Tuning a minibinder against interleukin-3

The target is interleukin-3, a cytokine that supports blood cell growth, here from the gibbon Hylobates lar. The site is mostly helical, with a short stretch of loop, and mixes hydrophobic, polar and charged side chains.

Target sequence: APMTQTTSLKTSWVNCSNMIDEIITHLKQPPLPLLDFNNLNGEDQDILMENNLRRPNLEAFNKAVKSLQNASAIESILKNLPPCLPMATAAPTRHPIRIKDGDWNEFRRKLKFYLKTLENEQAQQMTLSLEIS

Starting binder, 94 residues: QELYRRDPRLRVILVDNDDGNPDNAIIMIFLDGRTHQIPVSDRSGLRQLSPGRFLKTVTVEGETISIIYERRSNGRQYVLKYFLNREPPEAFLQ

Predicted structure:
Amino acid sequence: APMTQTTSLKTSWVNCSNMIDEIITHLKQPPLPLLDFNNLNGEDQDILMENNLRRPNLEAFNKAVKSLQNASAIESILKNLPPCLPMATAAPTRHPIRIKDGDWNEFRRKLKFYLKTLENEQAQQMTLSLEIS
Amino acid sequence: QELYRRDPRLRVILVDNDDGNPDNAIIMIFLDGRTHQIPVSDRSGLRQLSPGRFLKTVTVEGETISIIYERRSNGRQYVLKYFLNREPPEAFLQ
Repeated sequence: APMTQTTSLKTSWVNCSNMIDEIITHLKQPPLPLLDFNNLNGEDQDILMENNLRRPNLEAFNKAVKSLQNASAIESILKNLPPCLPMATAAPTRHPIRIKDGDWNEFRRKLKFYLKTLENEQAQQMTLSLEIS
Repeated sequence: QELYRRDPRLRVILVDNDDGNPDNAIIMIFLDGRTHQIPVSDRSGLRQLSPGRFLKTVTVEGETISIIYERRSNGRQYVLKYFLNREPPEAFLQ
């Protein structure tokens, strides 16, 4: 078994975490109002978390980002995210996330949730690996 | 020794506030479609396990959720483990 594969997965997640951090930094401008924590309905949350929709959802974000002003940095980083996504285990049973063109607040609310759920899953997987050892 | 397995009926995630305000939210999403959010600043049921590591116990519609999460020095937070309707084994509180 190639040693590069195991080392690349760990190094890839460090790079993925850095890309996620950079996108989230861009999404914080301008700040959202304090009383609107994450106003997503449950269906959108399910779609954004679904592993079999991770790649279709990323394509939806890639499309939506083109309609936003001053988002070229986000667009650049999003194009590099596909290696960070889990492998699909089945064909999706639902449509990917929908994002209204030109709506910066909808875009960033959904993208932040998508990225934070990916990041949280990474942290849980790393904890499981340490406990087995 | 018991291995941690995520309960399939529930997802627990932590989401940062976008406006630079320190209020993060813990979001609990049940398989049946129910969702609940609480601010991380809500100290009810909060127990510090070690520096930057916390146990949060929440009762939602008669169900008890125990959440172990980590706060790093850069302010980012991660859910490490969660348990639905059972006490975390002591080994996970170390």

All structures and binding outcomes here are computed rather than measured. Each design mutates the best design so far, and its mutations are dropped unless stated otherwise.

Design 1 makes N21D+E70L+K81E, one mutation in a loop and two in strands. The starting binder has no reliable pose, so the old residues have no contacts to read. Where is this variant predicted to land relative to the start?

Result: On par. The binder still finds no definite place on the target.

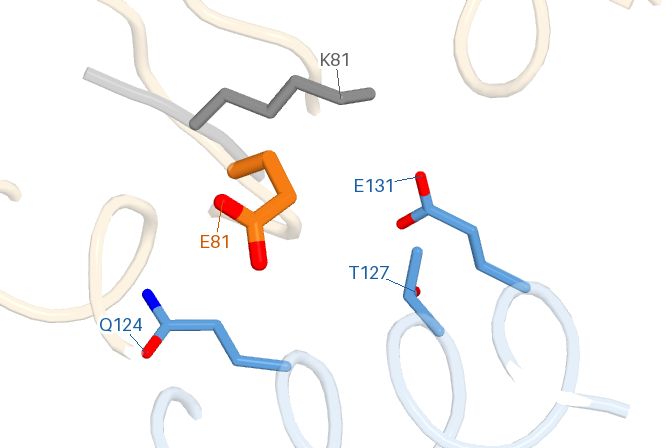
K81E with target Gln124, Thr127 and Glu131; close-ups show the old side chain in gray, the new in orange and target residues in blue. Each close-up shows one of several predicted models, with close polar atoms joined by dashes; the discussion ignores those that don't recur across predictions.

Design 2 makes K81V+A91P, in a strand and a loop of the same unplaced binder. Is predicted binding stronger or weaker?

Result: Far stronger, and both mutations are kept. A pose emerges, with Val81 grazing target Gln124, Thr127 and Leu128, and Pro91 grazing target Glu131. Valine may steady the strand and proline the loop, though their effects are not separated here.

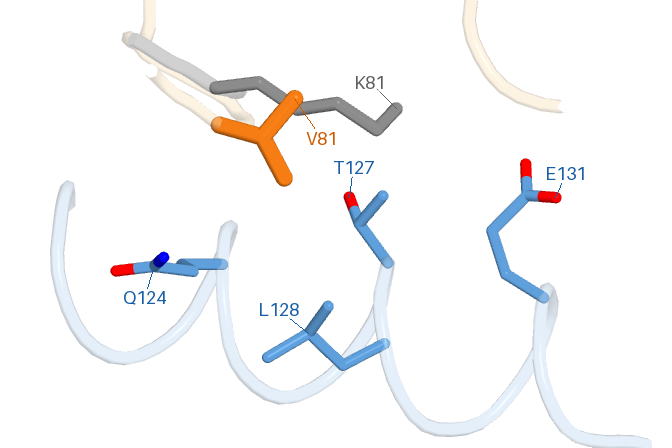
K81V with target Gln124, Thr127, Leu128 and Glu131.

Design 3 makes the strand mutations L14I+I67V+L80I. Leu14 has a backbone hydrogen bond to target Asn120, Ile67 has no lasting contact, and Leu80 rests on target Thr127. What would you expect this to do to binding?

Result: Probably nothing. Ile14 keeps the bond, and Ile80 brushes target Gln124 and Thr127. These conservative swaps appear tolerated.

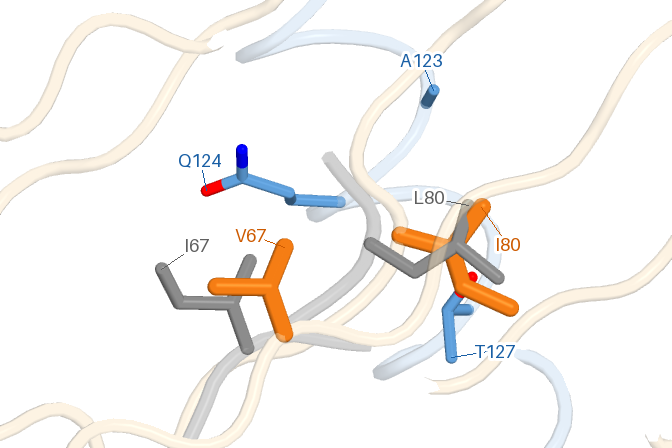
L80I+I67V with target Ala123, Gln124 and Thr127.

Design 4 makes L14I+V15I in the first strand, where Leu14 bonds to target Asn120 and Val15 sits against target Phe37 and Lys116. Would the modelled complex be more or less stable?

Result: Far less stable, with no dependable pose left. Since L14I is tolerated in design 3, crowding at position 15 is a plausible cause, although V15I is not tested alone.

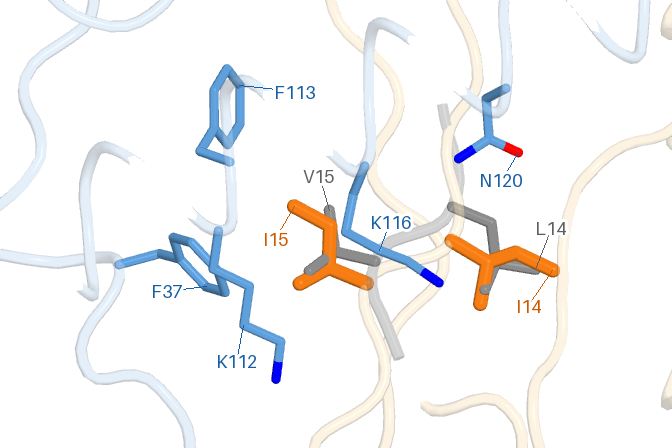
L14I+V15I with target Phe37, Lys116 and Asn120.

Design 5 makes the loop mutations N17D+N24T. Asn17 lies against target Leu34, which binder Asn24 only grazes. Where does its prediction land relative to the best design so far?

Result: Below it. Asp17 gains backbone hydrogen bonds to target Lys28 and Lys112 and a salt bridge to the latter. Binder Asp16 and Asp18 lose their bonds to that lysine, so the new acid may simply displace its neighbours here.

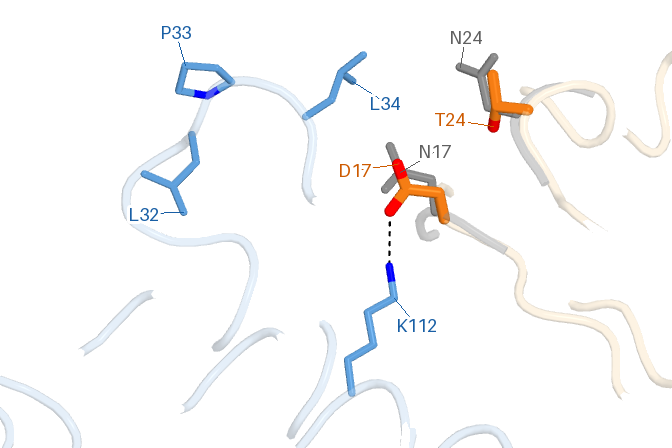
N17D+N24T with target Leu34 and Lys112.

Design 6 makes Q37N+L80I. Both sit in strands, Gln37 just reaching target Phe37 and Leu80 resting on target Thr127. Which word fits its predicted binding, stronger or weaker?

Result: Neither; about equal. The shorter Asn37 loses a contact that was probably marginal, while Ile80 stays on target Thr127 and adds a backbone hydrogen bond to target Gln124.

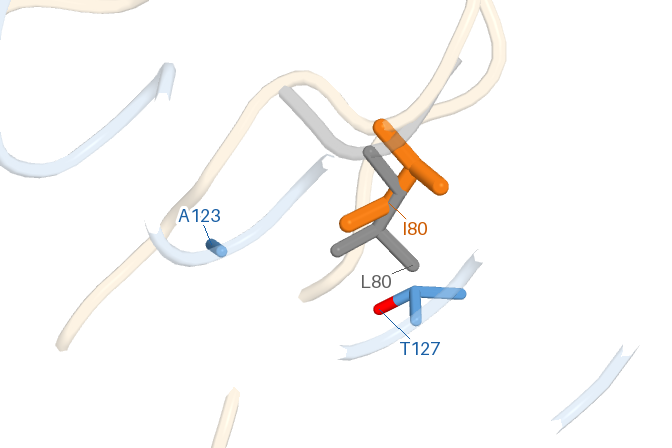
L80I with target Ala123 and Thr127.

Design 7 makes L14I+F30Y. Leu14 bonds to target Asn120, and Phe30, in the second strand, leans on target Gln45 and Met49. What change in binding would you predict?

Result: Probably none. Ile14 keeps the backbone bond, and Tyr30 stays against target Met49 while hydrogen bonding to target Gln45. Contacts lost elsewhere may offset that gain.

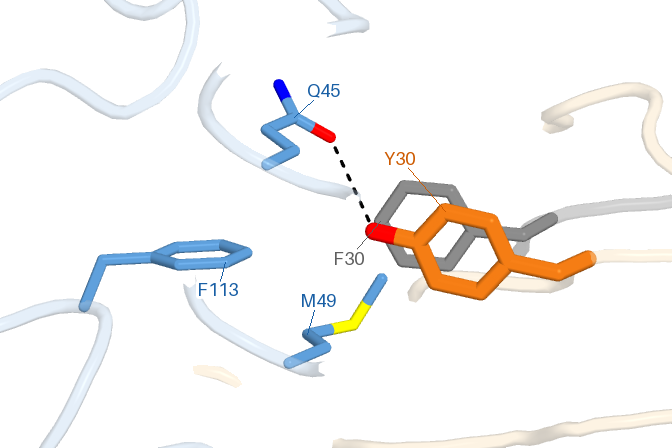
F30Y with target Gln45, Met49 and Phe113.

Design 8 makes L14V+N17D, replacing residues that contact target Asn120 and Leu34 respectively. Would the predicted complex gain or lose stability?

Result: It is about equally stable. Both contacts survive, suggesting that valine serves the strand and that Asp17 need not be costly.

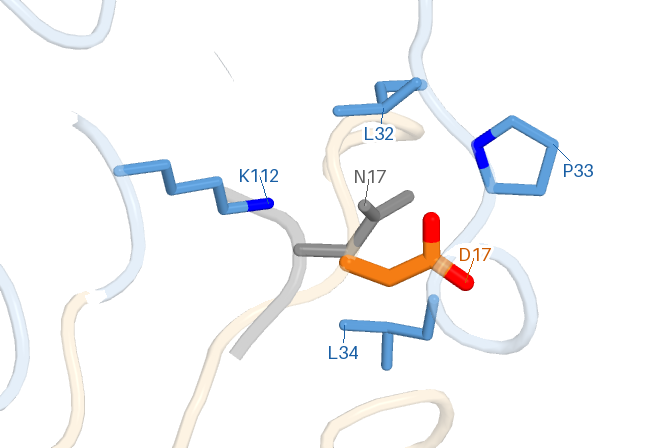
N17D with target Leu34 and Lys112.

Design 9 makes Y4H+D16P+L80Y. Loop residue Tyr4 grazes target Leu128, and Leu80 rests on target Thr127. Asp16, in the first strand, has a backbone hydrogen bond to target Lys112 and a salt bridge to target Lys116. Does the prediction put it above or below the best design so far?

Result: Far below. The pose shifts, with His4 meeting target Gln124 and Leu128, Tyr80 meeting target Ala123, and Pro16 merely lying against the two lysines. Proline lacks both a charge and a backbone NH, which may account for part of the loss.

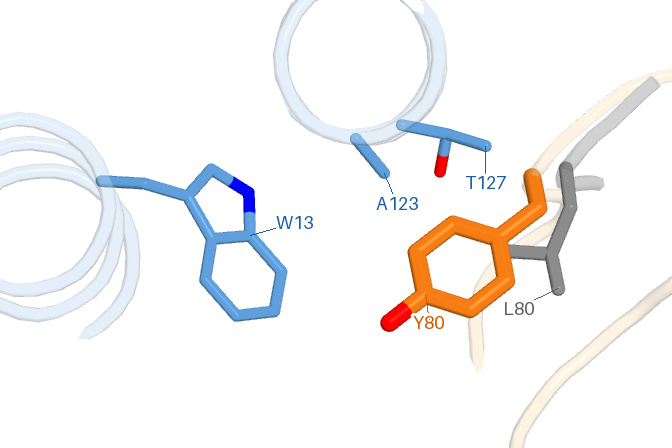
L80Y with target Trp13, Ala123 and Thr127.

Design 10 makes R11Y+L14H+V81Q. Arg11, in the first strand, bonds to the backbone of target Met49 and pairs with target Glu121, though near the target's like-charged Arg54. Leu14 bonds to target Asn120, and Val81 skims the helix around target Thr127. Is computed binding stronger or weaker?

Result: Far weaker. Tyr11 still meets target Met49 and Glu121, but a hydrogen bond replaces the salt bridge. His14 loses the backbone bond, and Gln81 only grazes target Gln124. A loosened first strand is a likely explanation.

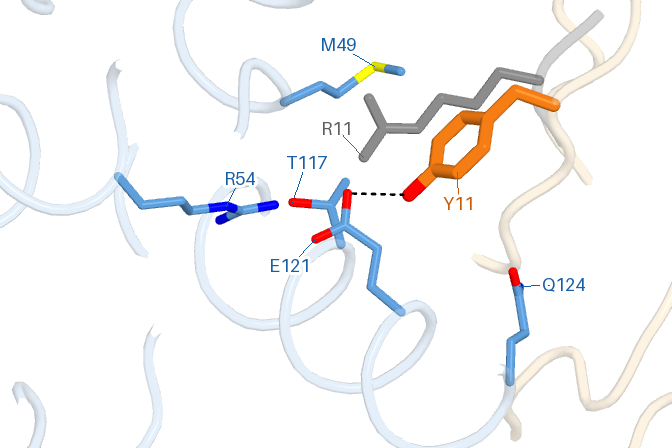
R11Y with target Met49, Arg54 and Glu121.

Design 11 makes the strand mutations A25L+R76L. Ala25 grazes target Leu34, while Arg76 lies against target Asp21 and forms a salt bridge with target Glu119. What would you expect for binding?

Result: It probably weakens. The binder shifts, with Leu25 brushing target Leu35 and Leu76 against target Ser17 and Asp21. Leucine cannot complement these acids, which plausibly contributes.

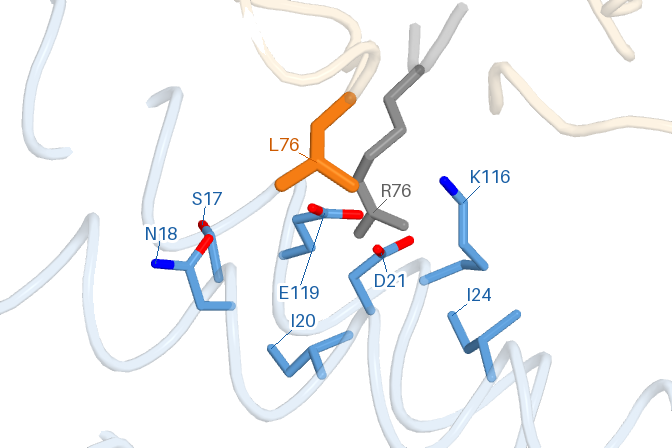
R76L with target Ser17, Asp21 and Glu119.

Design 12 makes I26L+F30T+N74R. In the second strand, Ile26 contacts target Leu34 and Phe30 contacts target Gln45 and Met49. Loop residue Asn74 has no regular partner. Would the modelled complex be more or less stable?

Result: About equally stable. Leu26 moves to target Leu35, and Thr30 and Arg74 make no lasting contact. The ring at position 30 seems dispensable.

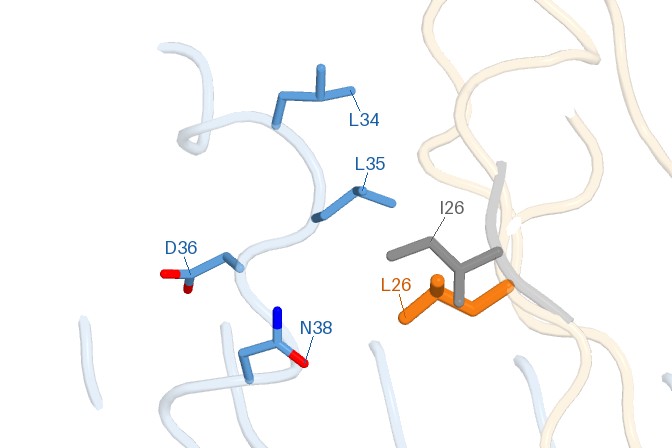
I26L with target Leu34 and Leu35.

Design 13 makes N17D+Y82N+P91A. Asn17 lies against target Leu34, strand residue Tyr82 grazes target Gln124, and Pro91 grazes target Glu131. Where is it predicted to land against the best design so far?

Result: Slightly above, and all three are kept. Asp17 brushes target Lys112, while Asn82 and Ala91 retain the light contacts. Binder Tyr78 and Val79 newly nestle against target Asn120 and Gln124 respectively, so their strand may sit better. Pro91 appears unnecessary, pointing to K81V as the likelier source of design 2's gain.

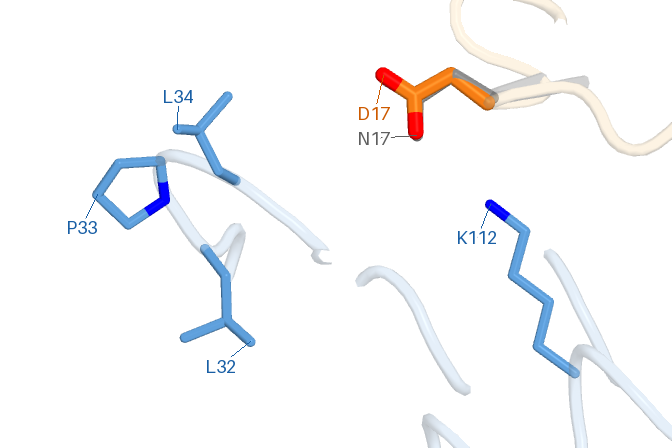
N17D with target Leu34 and Lys112.

Design 14 makes Y4H+L14Q+V79M. Tyr4 rests on target Leu128. Strand residues Leu14 and Val79 both have backbone hydrogen bonds to target Asn120, and Val79 also contacts target Gln124. Is predicted binding stronger or weaker?

Result: Far weaker. His4 moves to target Glu131 and Ile132, and Met79 keeps its backbone bond, but Gln14 loses its own. Binder Val12 also loses one to target Gln124. As in design 10, a polar residue at position 14 may unseat the strand.

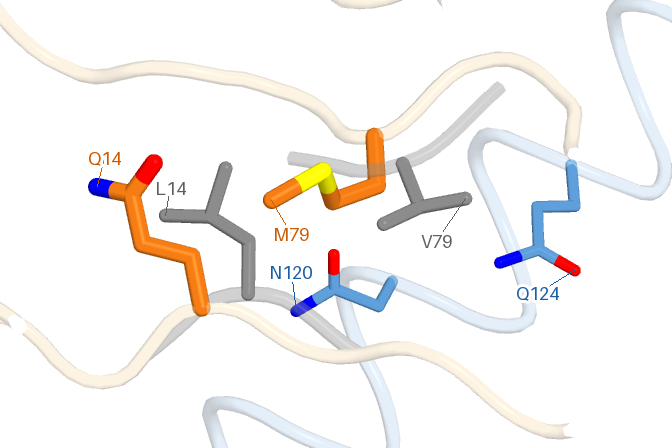
L14Q+V79M with target Asn120 and Gln124.

Design 15 makes D17N+T35R. Asp17 brushes target Lys112, and Thr35, in the third strand, just reaches target Gln45. What would you expect this to do to binding?

Result: Probably strengthen it, and both are kept. Arg35 forms a salt bridge with target Asp46 and hydrogen bonds to the target's Gln45 and Gly42 backbone. Asn17 bonds to target Leu35 and Lys112. Arginine's reach and charge seem to suit this patch, though either mutation may contribute.

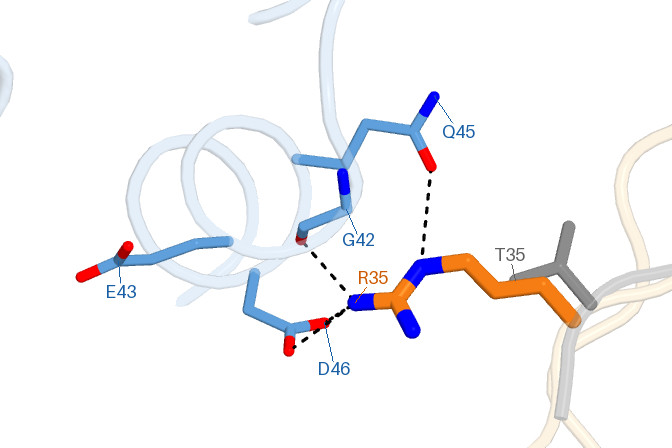
T35R with target Gly42, Gln45 and Asp46.

Design 16 makes F30Y+R72K+S73P. Phe30 leans on target Met49, strand residue Arg72 grazes target Trp13 and Ser17, and loop residue Ser73 has no regular partner. Would the predicted complex gain or lose stability?

Result: Neither. Lys72 pairs with target Asp21, and Pro73 stays unengaged. Tyr30 gains a hydrogen bond to target Gln45 as binder Arg35 loses one, perhaps an even trade.

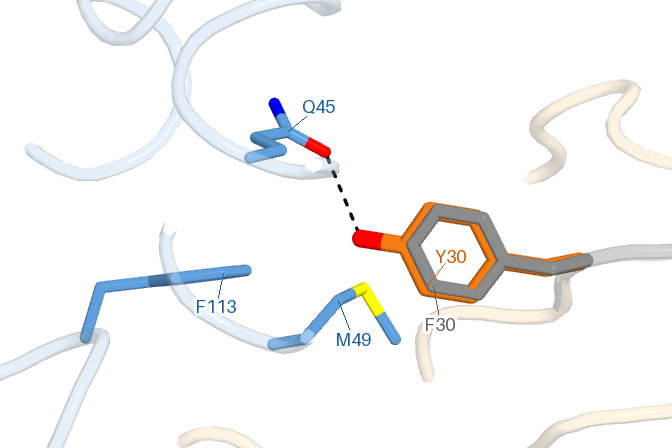
F30Y with target Gln45, Met49 and Phe113.

Design 17 makes N17D+R35I. Asn17 bonds to target Leu35 and Lys112, and Arg35 engages target Gly42, Gln45 and Asp46. Where does its prediction fall relative to the best design so far?

Result: Below it. Asp17 rests on target Leu34, and Ile35 only skims target Gln45. The polar bonds lost at both positions probably explain the drop.

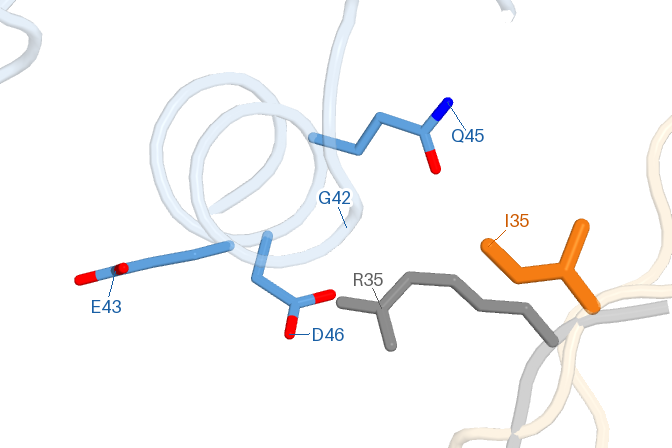
R35I with target Gly42, Gln45 and Asp46.

Design 18 makes the loop mutations D18W+N24M. Asp18 lies against target Ile24 and Lys28 and forms salt bridges with target Lys112 and Lys116, while Asn24 grazes target Leu34. Is modelled binding stronger or weaker?

Result: Far weaker. The binder repositions, with Trp18 against target Phe37, Lys112, Phe113 and Lys116, and Met24 without a steady partner. The new packing apparently cannot replace the charge pairing.

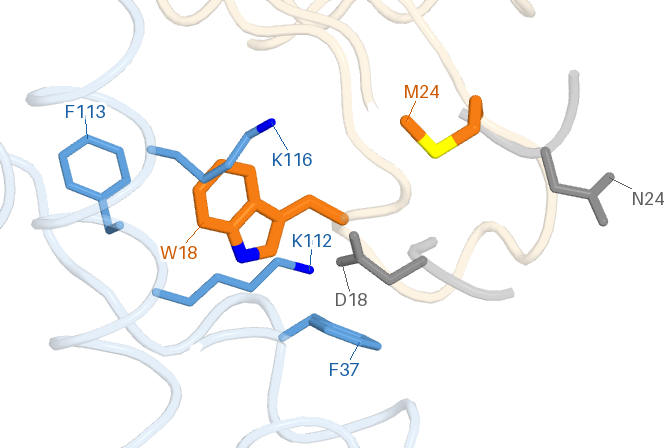
D18W+N24M with target Phe37, Lys112, Phe113 and Lys116, the old binder laid onto the new pose.

The best design overall is design 15, which differs from the start by T35R+K81V+Y82N. It is predicted to bind far better than the start, with a confidently modelled interface.

Final sequence: QELYRRDPRLRVILVDNDDGNPDNAIIMIFLDGRRHQIPVSDRSGLRQLSPGRFLKTVTVEGETISIIYERRSNGRQYVLVNFLNREPPEAFLQ

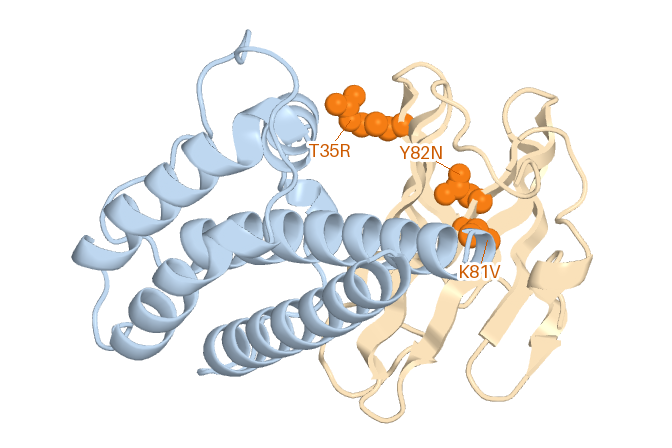
The whole final complex, with the target pale blue, the binder pale orange and side chains that differ from the start as orange spheres.

The predictions favor a binder whose strands make backbone hydrogen bonds along a target helix: Val12 to target Gln124, Leu14 and Val79 to target Asn120, and Asp16 to target Lys112. Hydrophobic contacts support them, with Ile13 and Met28 on target Phe113, Val15 on target Phe37, and Tyr78 on target Trp13. At the edge of the interface, binder position 81 does best with valine among the residues tried.

They also favor matched charges: binder Asp16 and Asp18 facing the target's Lys112 and Lys116 patch, Arg35 facing target Asp46, and Arg76 facing target Asp21 and Glu119. Binder position 30 is permissive, and position 14 accepts leucine, isoleucine or valine. Because mutations come in groups, the warnings are inferences, but the predictions argue against a polar residue at binder position 14, extra bulk at 15, proline at 16, and trading the charges at 11, 18, 35 or 76 for aliphatic or aromatic side chains.